A binder for this site on the DinB-like domain-containing protein from Bacillaceae has to deal with mixed chemistry. Aromatic and aliphatic side chains lie beside histidines, serines and exposed loop backbone, and covering such a surface means displacing water from polar and nonpolar groups alike.

The target sequence was: METTGMQKQFELTRSKLQEILEDLSEAEADLQPEGFNNTIRWQLGHVLVSAESFLFDYPGSGSPLSELYGEFFRSGTSPKYWQRSAPSLNDIKSNYQSQEKRIKDLPEEFWREEVTGPLAKFGIKTKSELFHFLLSHEAMHLGQIQSLKKLVERHKTTNQY

The starting design, an 85-residue helical minibinder, was: EEEEELEELIEILEEMIEEIEEKIRKLRKKIRENPNSPNIQDDRMELHDLFIKLFEVSQKKEAVKKKLEKYAAEMGEDFDDDDGN

Computed backbone of the complex, before any changes:
């Protein structure tokens, strides 16, 4: 019912995230400006993992996303504790494209499926209601990524001298 | 022995869920009562992260419960094959 409108909003937010991915270098993705606890790479991966966890049984057989993504990007992780190289921007970009297609291809009955467990206490009882929450989550991260991108661009300008 | 480990893990995950739920209740109250706090955006981000975490832990608990149920079903099948008396 409202799922078509939410899909369009999702696609708009994802389009903006992918524009940032196209314009971002690997070095820029890992810059951590003073006052921030993470990086653009972390936030991009966190959006991907969170959506995957909510909509596809991630980690698990229902998801093609590497289990490594949870190691780097799930709630409670931080770039300062990474012990090996995180996924590349090209790998992240590929998974954004794949995930968006998989979400778009979900049938209408999927959105009416019940979500059991403690989230029901907070008004999240269906996959459609999970998706509504995810839209808010992704918009908040987009805003933070855009702010980080501006700081990173100022950093480049200062360092060019 | 495997069943005991899975049962212990479920208990740990249930405790984590209760802790996260309490943090959510307290933070929602804090946000509601202090809408002009200079920390309001940080608090709202934390609240979203707590909801994500609550979902993640809940999903892990369900996966462990399914594994325990499958293990218990396999033990029942072995018991039924035990003898043909």
């Amino acid at each position: 019912m409202e799922t078509t409108g939410m899909q369009k909003q999702f696609e708009l937010t994802r389009s903006k995230l992918q524009e940032i991915l196209e314009d971002l270098s690997e070095a820029e993705a890992d810059l951590q400006p003073e006052g921030f606890n993470n990086t653009i790479r972390w936030q991009l991966g966190h959006v991907l993992v969170s959506a995957e966890s909510f909509l596809f049984d991630y980690p698990g057989s229902g998801s093609p996303l590497s289990e490594l993504y949870g190691e780097f990007f799930r709630s409670g992780t931080s770039p300062k504790y990474w012990q090996r190289s995180a996924p590349s921007l090209n790998d992240i970009k590929s998974n954004y494209q794949s995930q968006e297609k998989r979400i778009k291809d979900l049938p209408e009955e999927f959105w009416r499926e019940e979500v059991t467990g403690p989230l029901a206490k907070f008004g999240i009882k269906t996959k459609s209601e999970l998706f509504h929450f995810l839209l808010s989550h992704e918009a908040m991260h987009l805003g933070q990524i855009q702010s980080l991108k501006k700081l990173v661009e100022r950093h480049k300008t200062t360092n060019q001298y | 022995e495997e069943e005991e480990e899975l049962e212990e893990l479920i208990e740990i995950l249930e405790e984590m869920i209760e802790e996260i739920e309490e943090k959510i209740r307290k933070l929602r109250k804090k946000i509601r009562e202090n809408p002009n706090s200079p920390n309001i955006q940080d608090d709202r981000m934390e609240l979203h992260d707590l909801f994500i975490k609550l979902f993640e832990v809940s999903q892990k608990k369900e996966a462990v419960k399914k594994k325990l149920e499958k293990y218990a079903a396999e033990m029942g099948e072995d018991f039924d094959d035990d003898d043909g008396n």

All structures and outcomes here were computed predictions about the interface, and none was measured at the bench. Each variant was made from the best design up to that point, which I call the parent sequence.

The first mutation was D49E in binder helix 2, where Asp49 only grazed the target's His46, Ser75, His137 and His141. It was predicted to be helpful and was kept. Glu49 hydrogen bonded to His46, His137 and His141 and rested against His46. The extra methylene probably brought the carboxylate within reach of the histidine cluster.

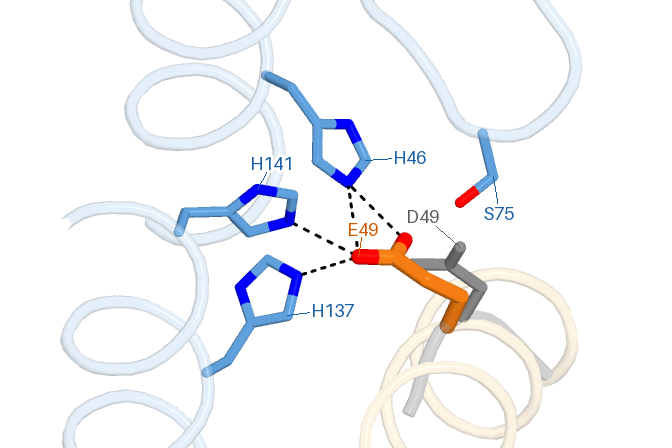
D49E is shown with the old side chain in gray, the new one in orange, and target His46, Ser75, His137 and His141 in blue. Only one of the repeated predictions is pictured each time, with dashes for its possible hydrogen bonds; the description keeps to bonds found in a majority of the models.

Next, M45N, H48M and I52V came together in helix 2. Met45 had lain against target Met140, His141 and Gln144. His48 had contacted target Phe133, Ser136, His137 and Met140, with a hydrogen bond to Ser136, and Ile52 had touched target Ser50, Phe54, Phe133 and His137. The combination was predicted to help and became the parent sequence. Asn45 retained only Met140, Met48 kept its neighbors without the hydrogen bond, Val52 lost Ser50, and binder Glu49 gained Met140. Methionine may have suited this partly greasy spot, but no single mutation could be credited.

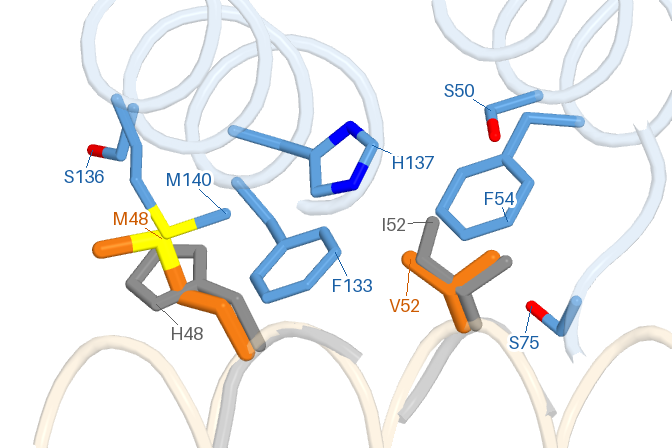
I52V and H48M are shown with target residues including Phe54, Phe133, His137 and Met140.

I24L in helix 1 was combined with F51N and S58G in helix 2. Ile24 had leaned on target Phe122, Phe51 on target Leu119, Phe122 and Phe133, and Ser58 on target Pro118. This variant was predicted to be harmful and was dropped. Asn51 reached only Phe133, while Leu24 and Gly58 hardly met the target. Poorer coverage of the hydrophobic patch was a likely cause, and glycine may also have weakened the helix.

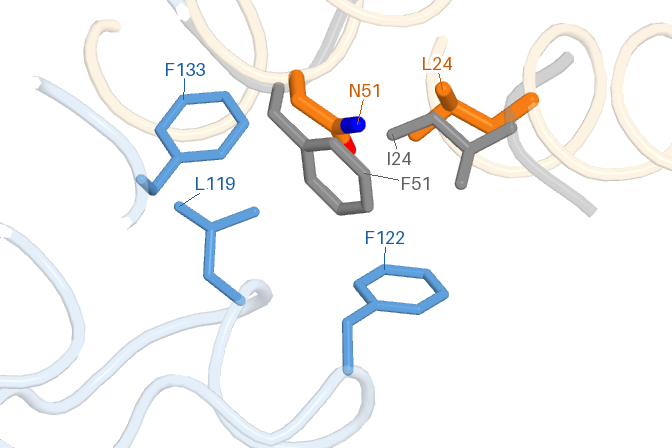
F51N and I24L appear beside target Leu119, Phe122 and Phe133.

Another variant carried E21R in helix 1 with L54W and E56L in helix 2. Glu21 had formed a salt bridge with target Lys121, Leu54 had sat against target Pro118, Leu119 and Phe122, and Glu56 had hydrogen bonded to the side chain and backbone of target Ser75. Predicted to be very harmful, the set was discarded. Trp54 kept the same partners, but the salt bridge and hydrogen bonds vanished. Binder Ile24 also lost target Phe122, and binder Phe55 lost target Ser53. Both the missing polar interactions and the added bulk could have contributed.

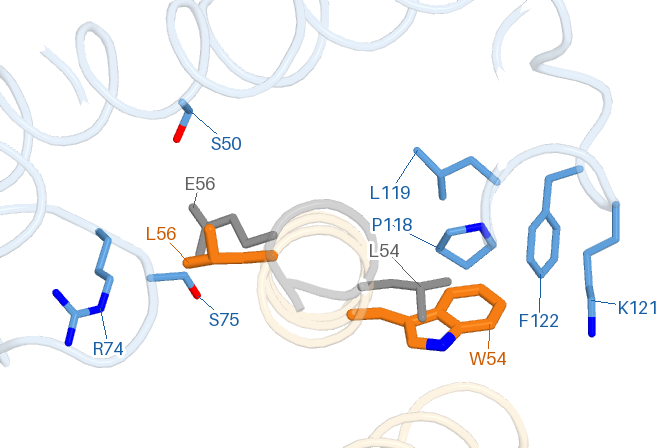
L54W and E56L are drawn with target residues including Ser75, Pro118, Leu119 and Phe122.

F51L alone replaced the ring that lay against target Leu119, Phe122 and Phe133. The mutation was predicted to be harmless but brought no gain, so it was not kept. Leu51 touched the same residues, suggesting that an aliphatic side chain could do the ring's job.

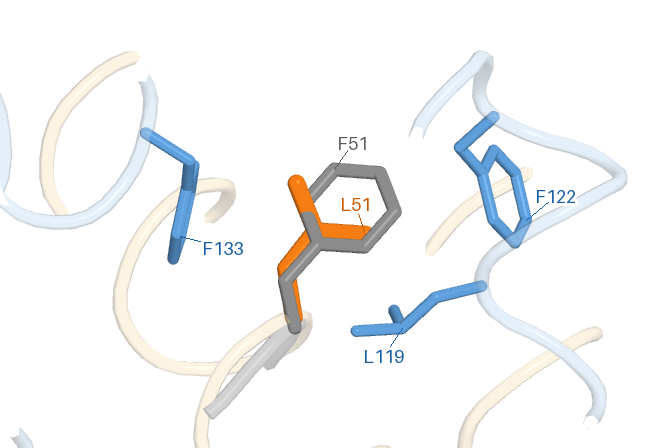
F51L is shown facing target Leu119, Phe122 and Phe133.

E49W exchanged the glutamate that bonded to the target's histidine cluster and touched its Met140. The predicted effect was very harmful, and Glu49 stayed. Trp49 lay against target Trp42, His46, Met140 and His141, but this packing apparently could not replace the lost hydrogen bonds.

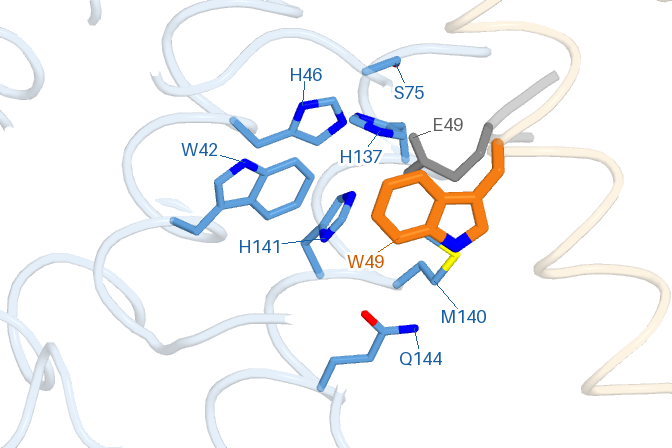
E49W appears among target residues including Trp42, His46, Met140 and His141.

E49V put a small, branched side chain in place of the same histidine-bonded glutamate. It was predicted to be harmful and was set aside. Val49 merely brushed target Met140, presumably leaving the histidines without a polar partner.

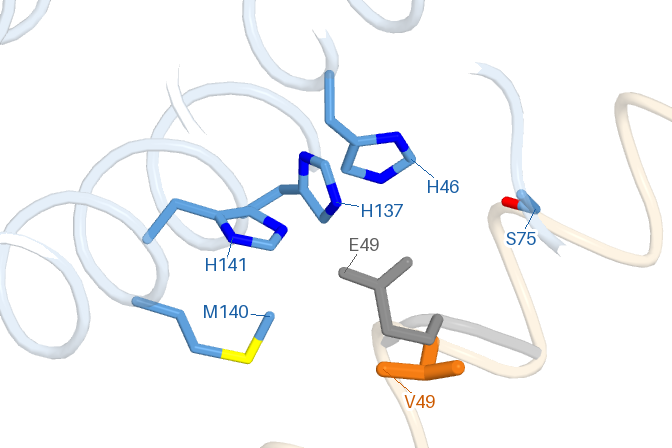
E49V is drawn with target His46, Ser75, His137, Met140 and His141.

In helix 1, E21I changed the residue that paired with target Lys121. This came out as harmless in the prediction, with no advantage, and the parent sequence stood. Ile21 only skimmed target Pro118. The salt bridge therefore seemed dispensable, and its loss alone was unlikely to explain the result for the variant containing E21R.

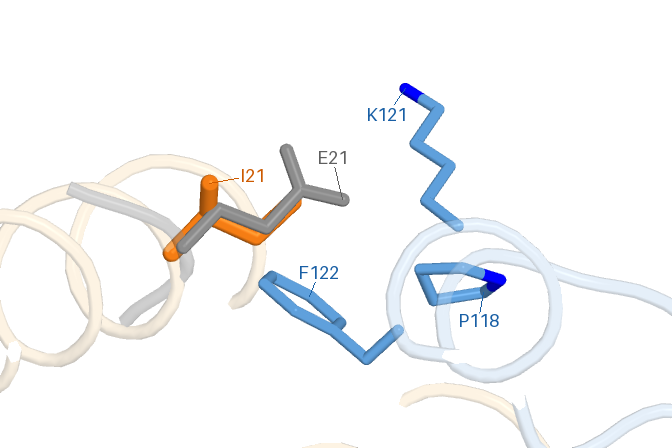
E21I is shown near target Pro118, Lys121 and Phe122.

R25Q and R28H in helix 1 were then tried with E49F. Arg25 had sat near the like charge of target Lys121, Arg28 against target Phe122, and Glu49 at the target's histidines. Together they were predicted to be very harmful, and none was retained. Gln25 and His28 made no lasting contact, while Phe49 touched target Met140 and His141 without hydrogen bonding. The earlier replacements of Glu49 made it the likeliest cause, although this variant did not isolate it.

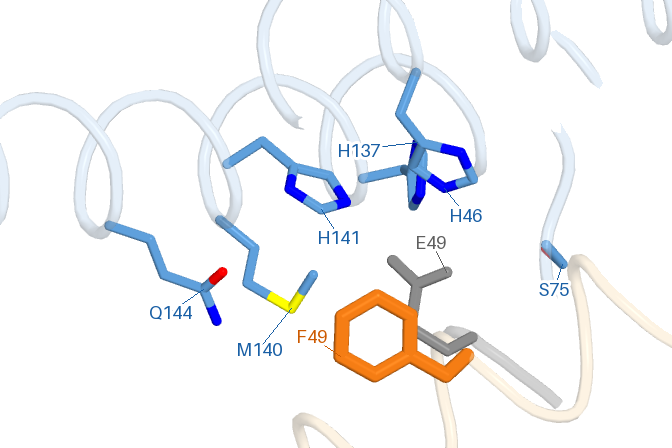
E49F appears with target residues including His46, His137, Met140 and His141.

F51L returned alongside S58D and D81E. Phe51 had covered target Leu119, Phe122 and Phe133, Ser58 had touched target Pro118, and Asp81, in a binder loop, had no regular partner on the target. This combination was predicted to be helpful and was carried forward. Leu51 and Asp58 kept the old neighbors and Glu81 stayed off the interface, so the contacts did not explain the gain. Since F51L alone had been neutral, at least one of its companions probably mattered.

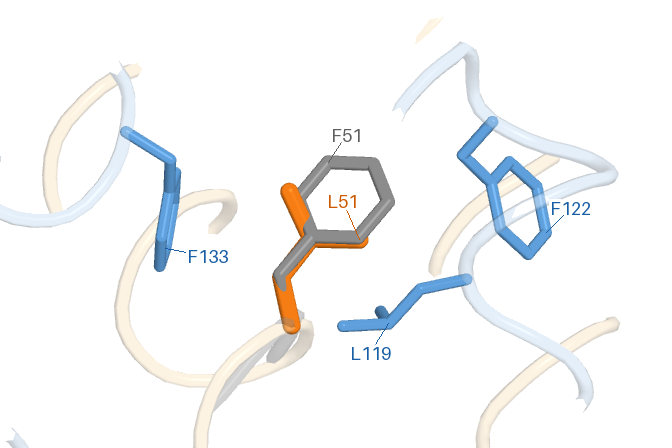
The F51L mutation of this variant is drawn against target Leu119, Phe122 and Phe133.

F55Q and Q59N lay a turn apart on helix 2. Phe55 had rested on target Ser53, Phe54 and Leu119, and Gln59 had hydrogen bonded to the backbone of Ser53. The prediction was that the pair helped, and both joined the parent sequence. Gln55 kept the ring's partners. Asn59 bonded to the backbones of target Ser53 and Tyr58 and nestled against target Asp57 and Tyr58, while binder Val52 picked up target Ser50. The two amides may have fitted this polar loop edge better, though their contributions were not separated.

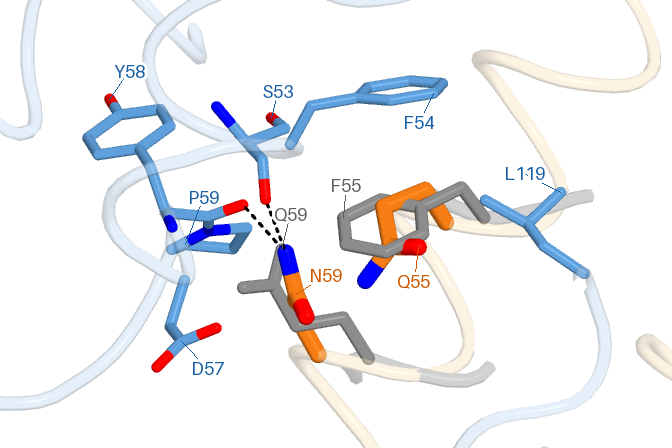
F55Q and Q59N are shown with target Ser53, Phe54, Asp57, Tyr58, Pro59 and Leu119.

E7K reversed a charge on helix 1, where Glu7 had no sustained target contact. It was predicted to be harmless, leaving the design about level, and was not adopted. Lys7 was also clear of the target, which probably explained the result. Binder Lys60 settled against target Pro59 without evident benefit.

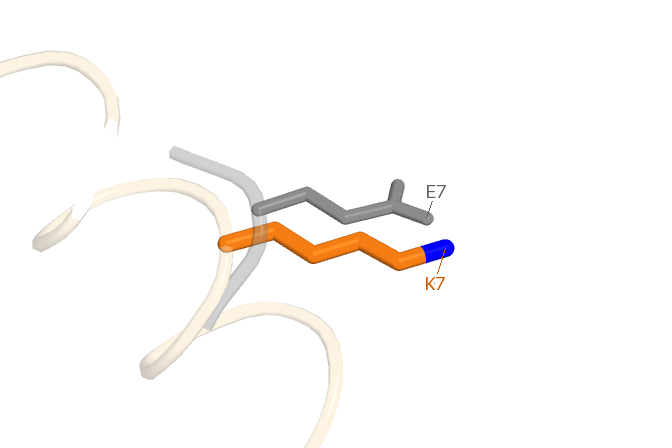
E7K is shown with no target residue near enough to draw.

R44Q and K60R both fell in helix 2, where Arg44 had no persistent target contact and Lys60 just grazed target Pro59. The pair was predicted to be neutral, and the parent sequence remained. Gln44 found no partner and Arg60 leaned on Pro59, a contact that seemed too peripheral to matter.

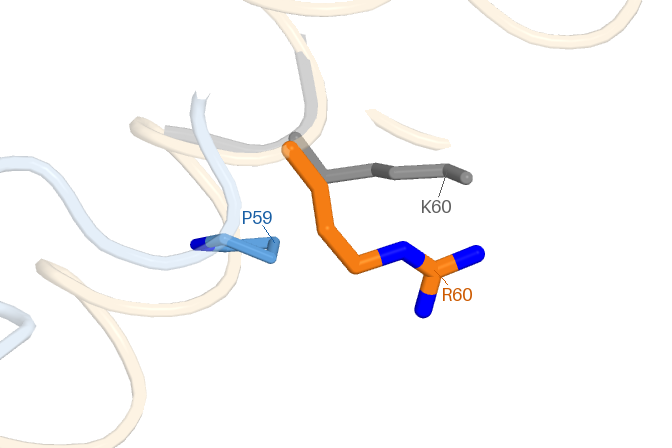
K60R appears next to target Pro59.

R28Q altered the helix 1 arginine that lay against target Phe122. Neither help nor harm was predicted, so Arg28 stayed. Gln28 scarcely reached Phe122, implying that this contact contributed little.

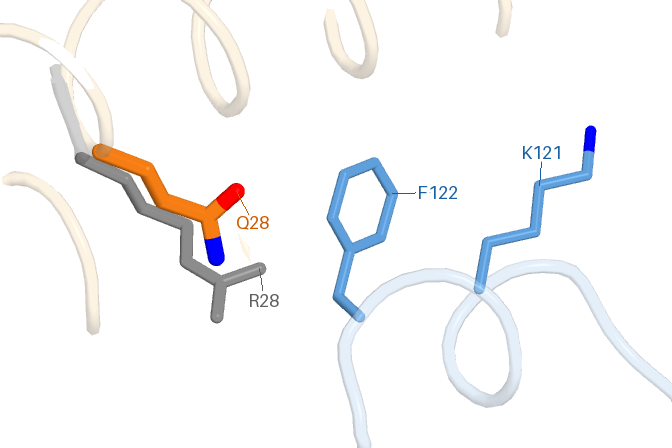
R28Q is drawn beside target Lys121 and Phe122.

E11K flipped the charge of Glu11, a helix 1 residue off the interface. This too was predicted to be harmless, without improvement, and was left out. Lys11 did not engage the target, the likely reason, and a contact between binder Lys60 and target Pro59 again made no apparent difference.

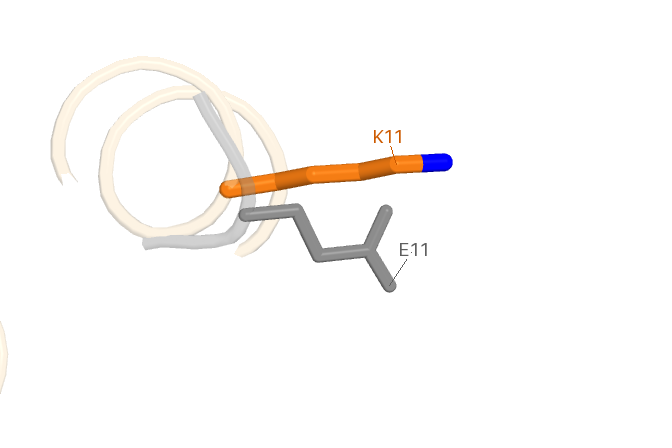
E11K is shown without any target residue in drawing range.

N45V was paired with the reversion Q55F. Asn45 had touched target Met140, and Gln55 target Ser53, Phe54 and Leu119. The variant was predicted to be harmful, and both amides were retained. Val45 still met Met140, while Phe55 added target Val115 and Leu130 to the existing partners, so lost contacts could not explain the decline. Taken with the earlier F55Q variant, this hinted at a preference for glutamine, but binder position 55 was never changed alone.

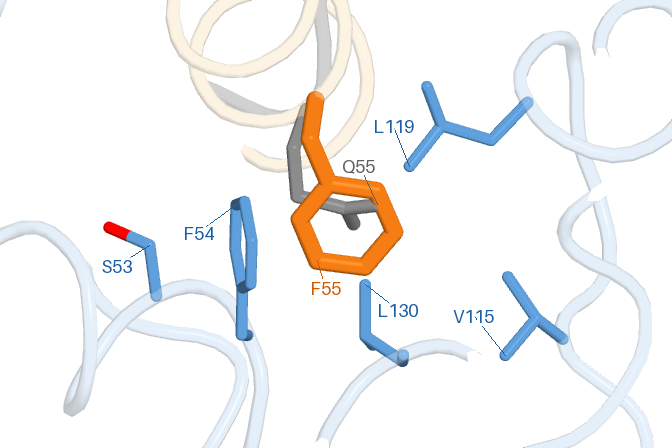
Q55F appears with target Ser53, Phe54, Val115, Leu119 and Leu130.

V57T and M75N made two helix 2 residues more polar, neither of which had been in regular contact with the target. They were predicted to be harmless but no better, and were not kept. Thr57 and Asn75 also stayed off the interface, presumably the reason so little changed.

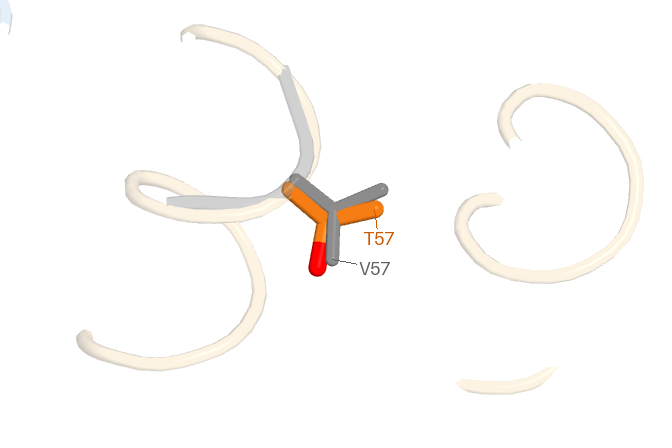
V57T is shown with no target residue close enough to include.

The best design was thus the one reached with F55Q and Q59N, which also carried M45N, H48M, D49E, F51L, I52V, S58D and D81E. It was predicted to be far better than the start, and its interface was modelled with confidence.

Its sequence was: EEEEELEELIEILEEMIEEIEEKIRKLRKKIRENPNSPNIQDDRNELMELLVKLQEVDNKKEAVKKKLEKYAAEMGEDFDEDDGN

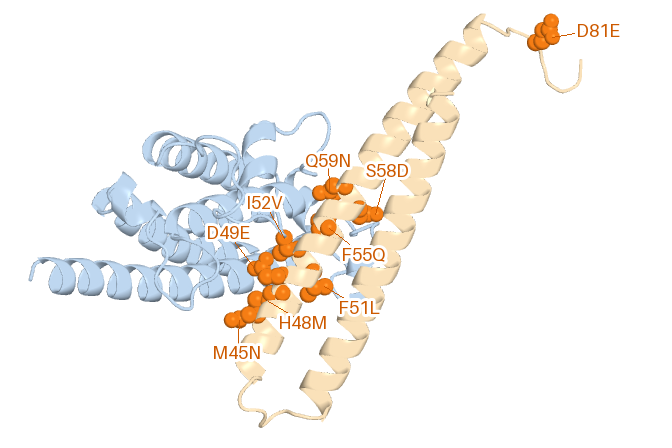
The whole final complex is shown with the target in pale blue, the binder in pale orange, and side chains that differ from the start as orange spheres.

For this target, the predictions most clearly favored glutamate at binder position 49, hydrogen bonding to target His46, His137 and His141. Aspartate appeared too short, and every variant with a hydrophobic residue there did worse, especially those with aromatics.

Around that anchor, helix 2 carried most of the interface. The favored design used moderately sized hydrophobic side chains, with Met48 and Val52 against target Phe133 and His137, and Leu51 and Leu54 against target Leu119 and Phe122. Phenylalanine served about as well at binder position 51. Polar residues completed the face: Asn45 at target Met140, Gln55 at target Ser53 and Phe54, Glu56 bonding to target Ser75, Asp58 at target Pro118, and Asn59 bonding to the backbone of target Ser53 and Tyr58. Support for these came mostly from combined mutations, so it was less certain than for Glu49.

The predictions disfavored combinations that thinned out the hydrophobic contacts, that put tryptophan at binder position 54 while removing Glu56, or that made positions 45 and 55 greasy together. They were largely indifferent to the individual changes at Glu21 and Arg28 and to variants confined to the binder's outer surface. Matching the target's polar groups appeared to count for more than simply touching more of it.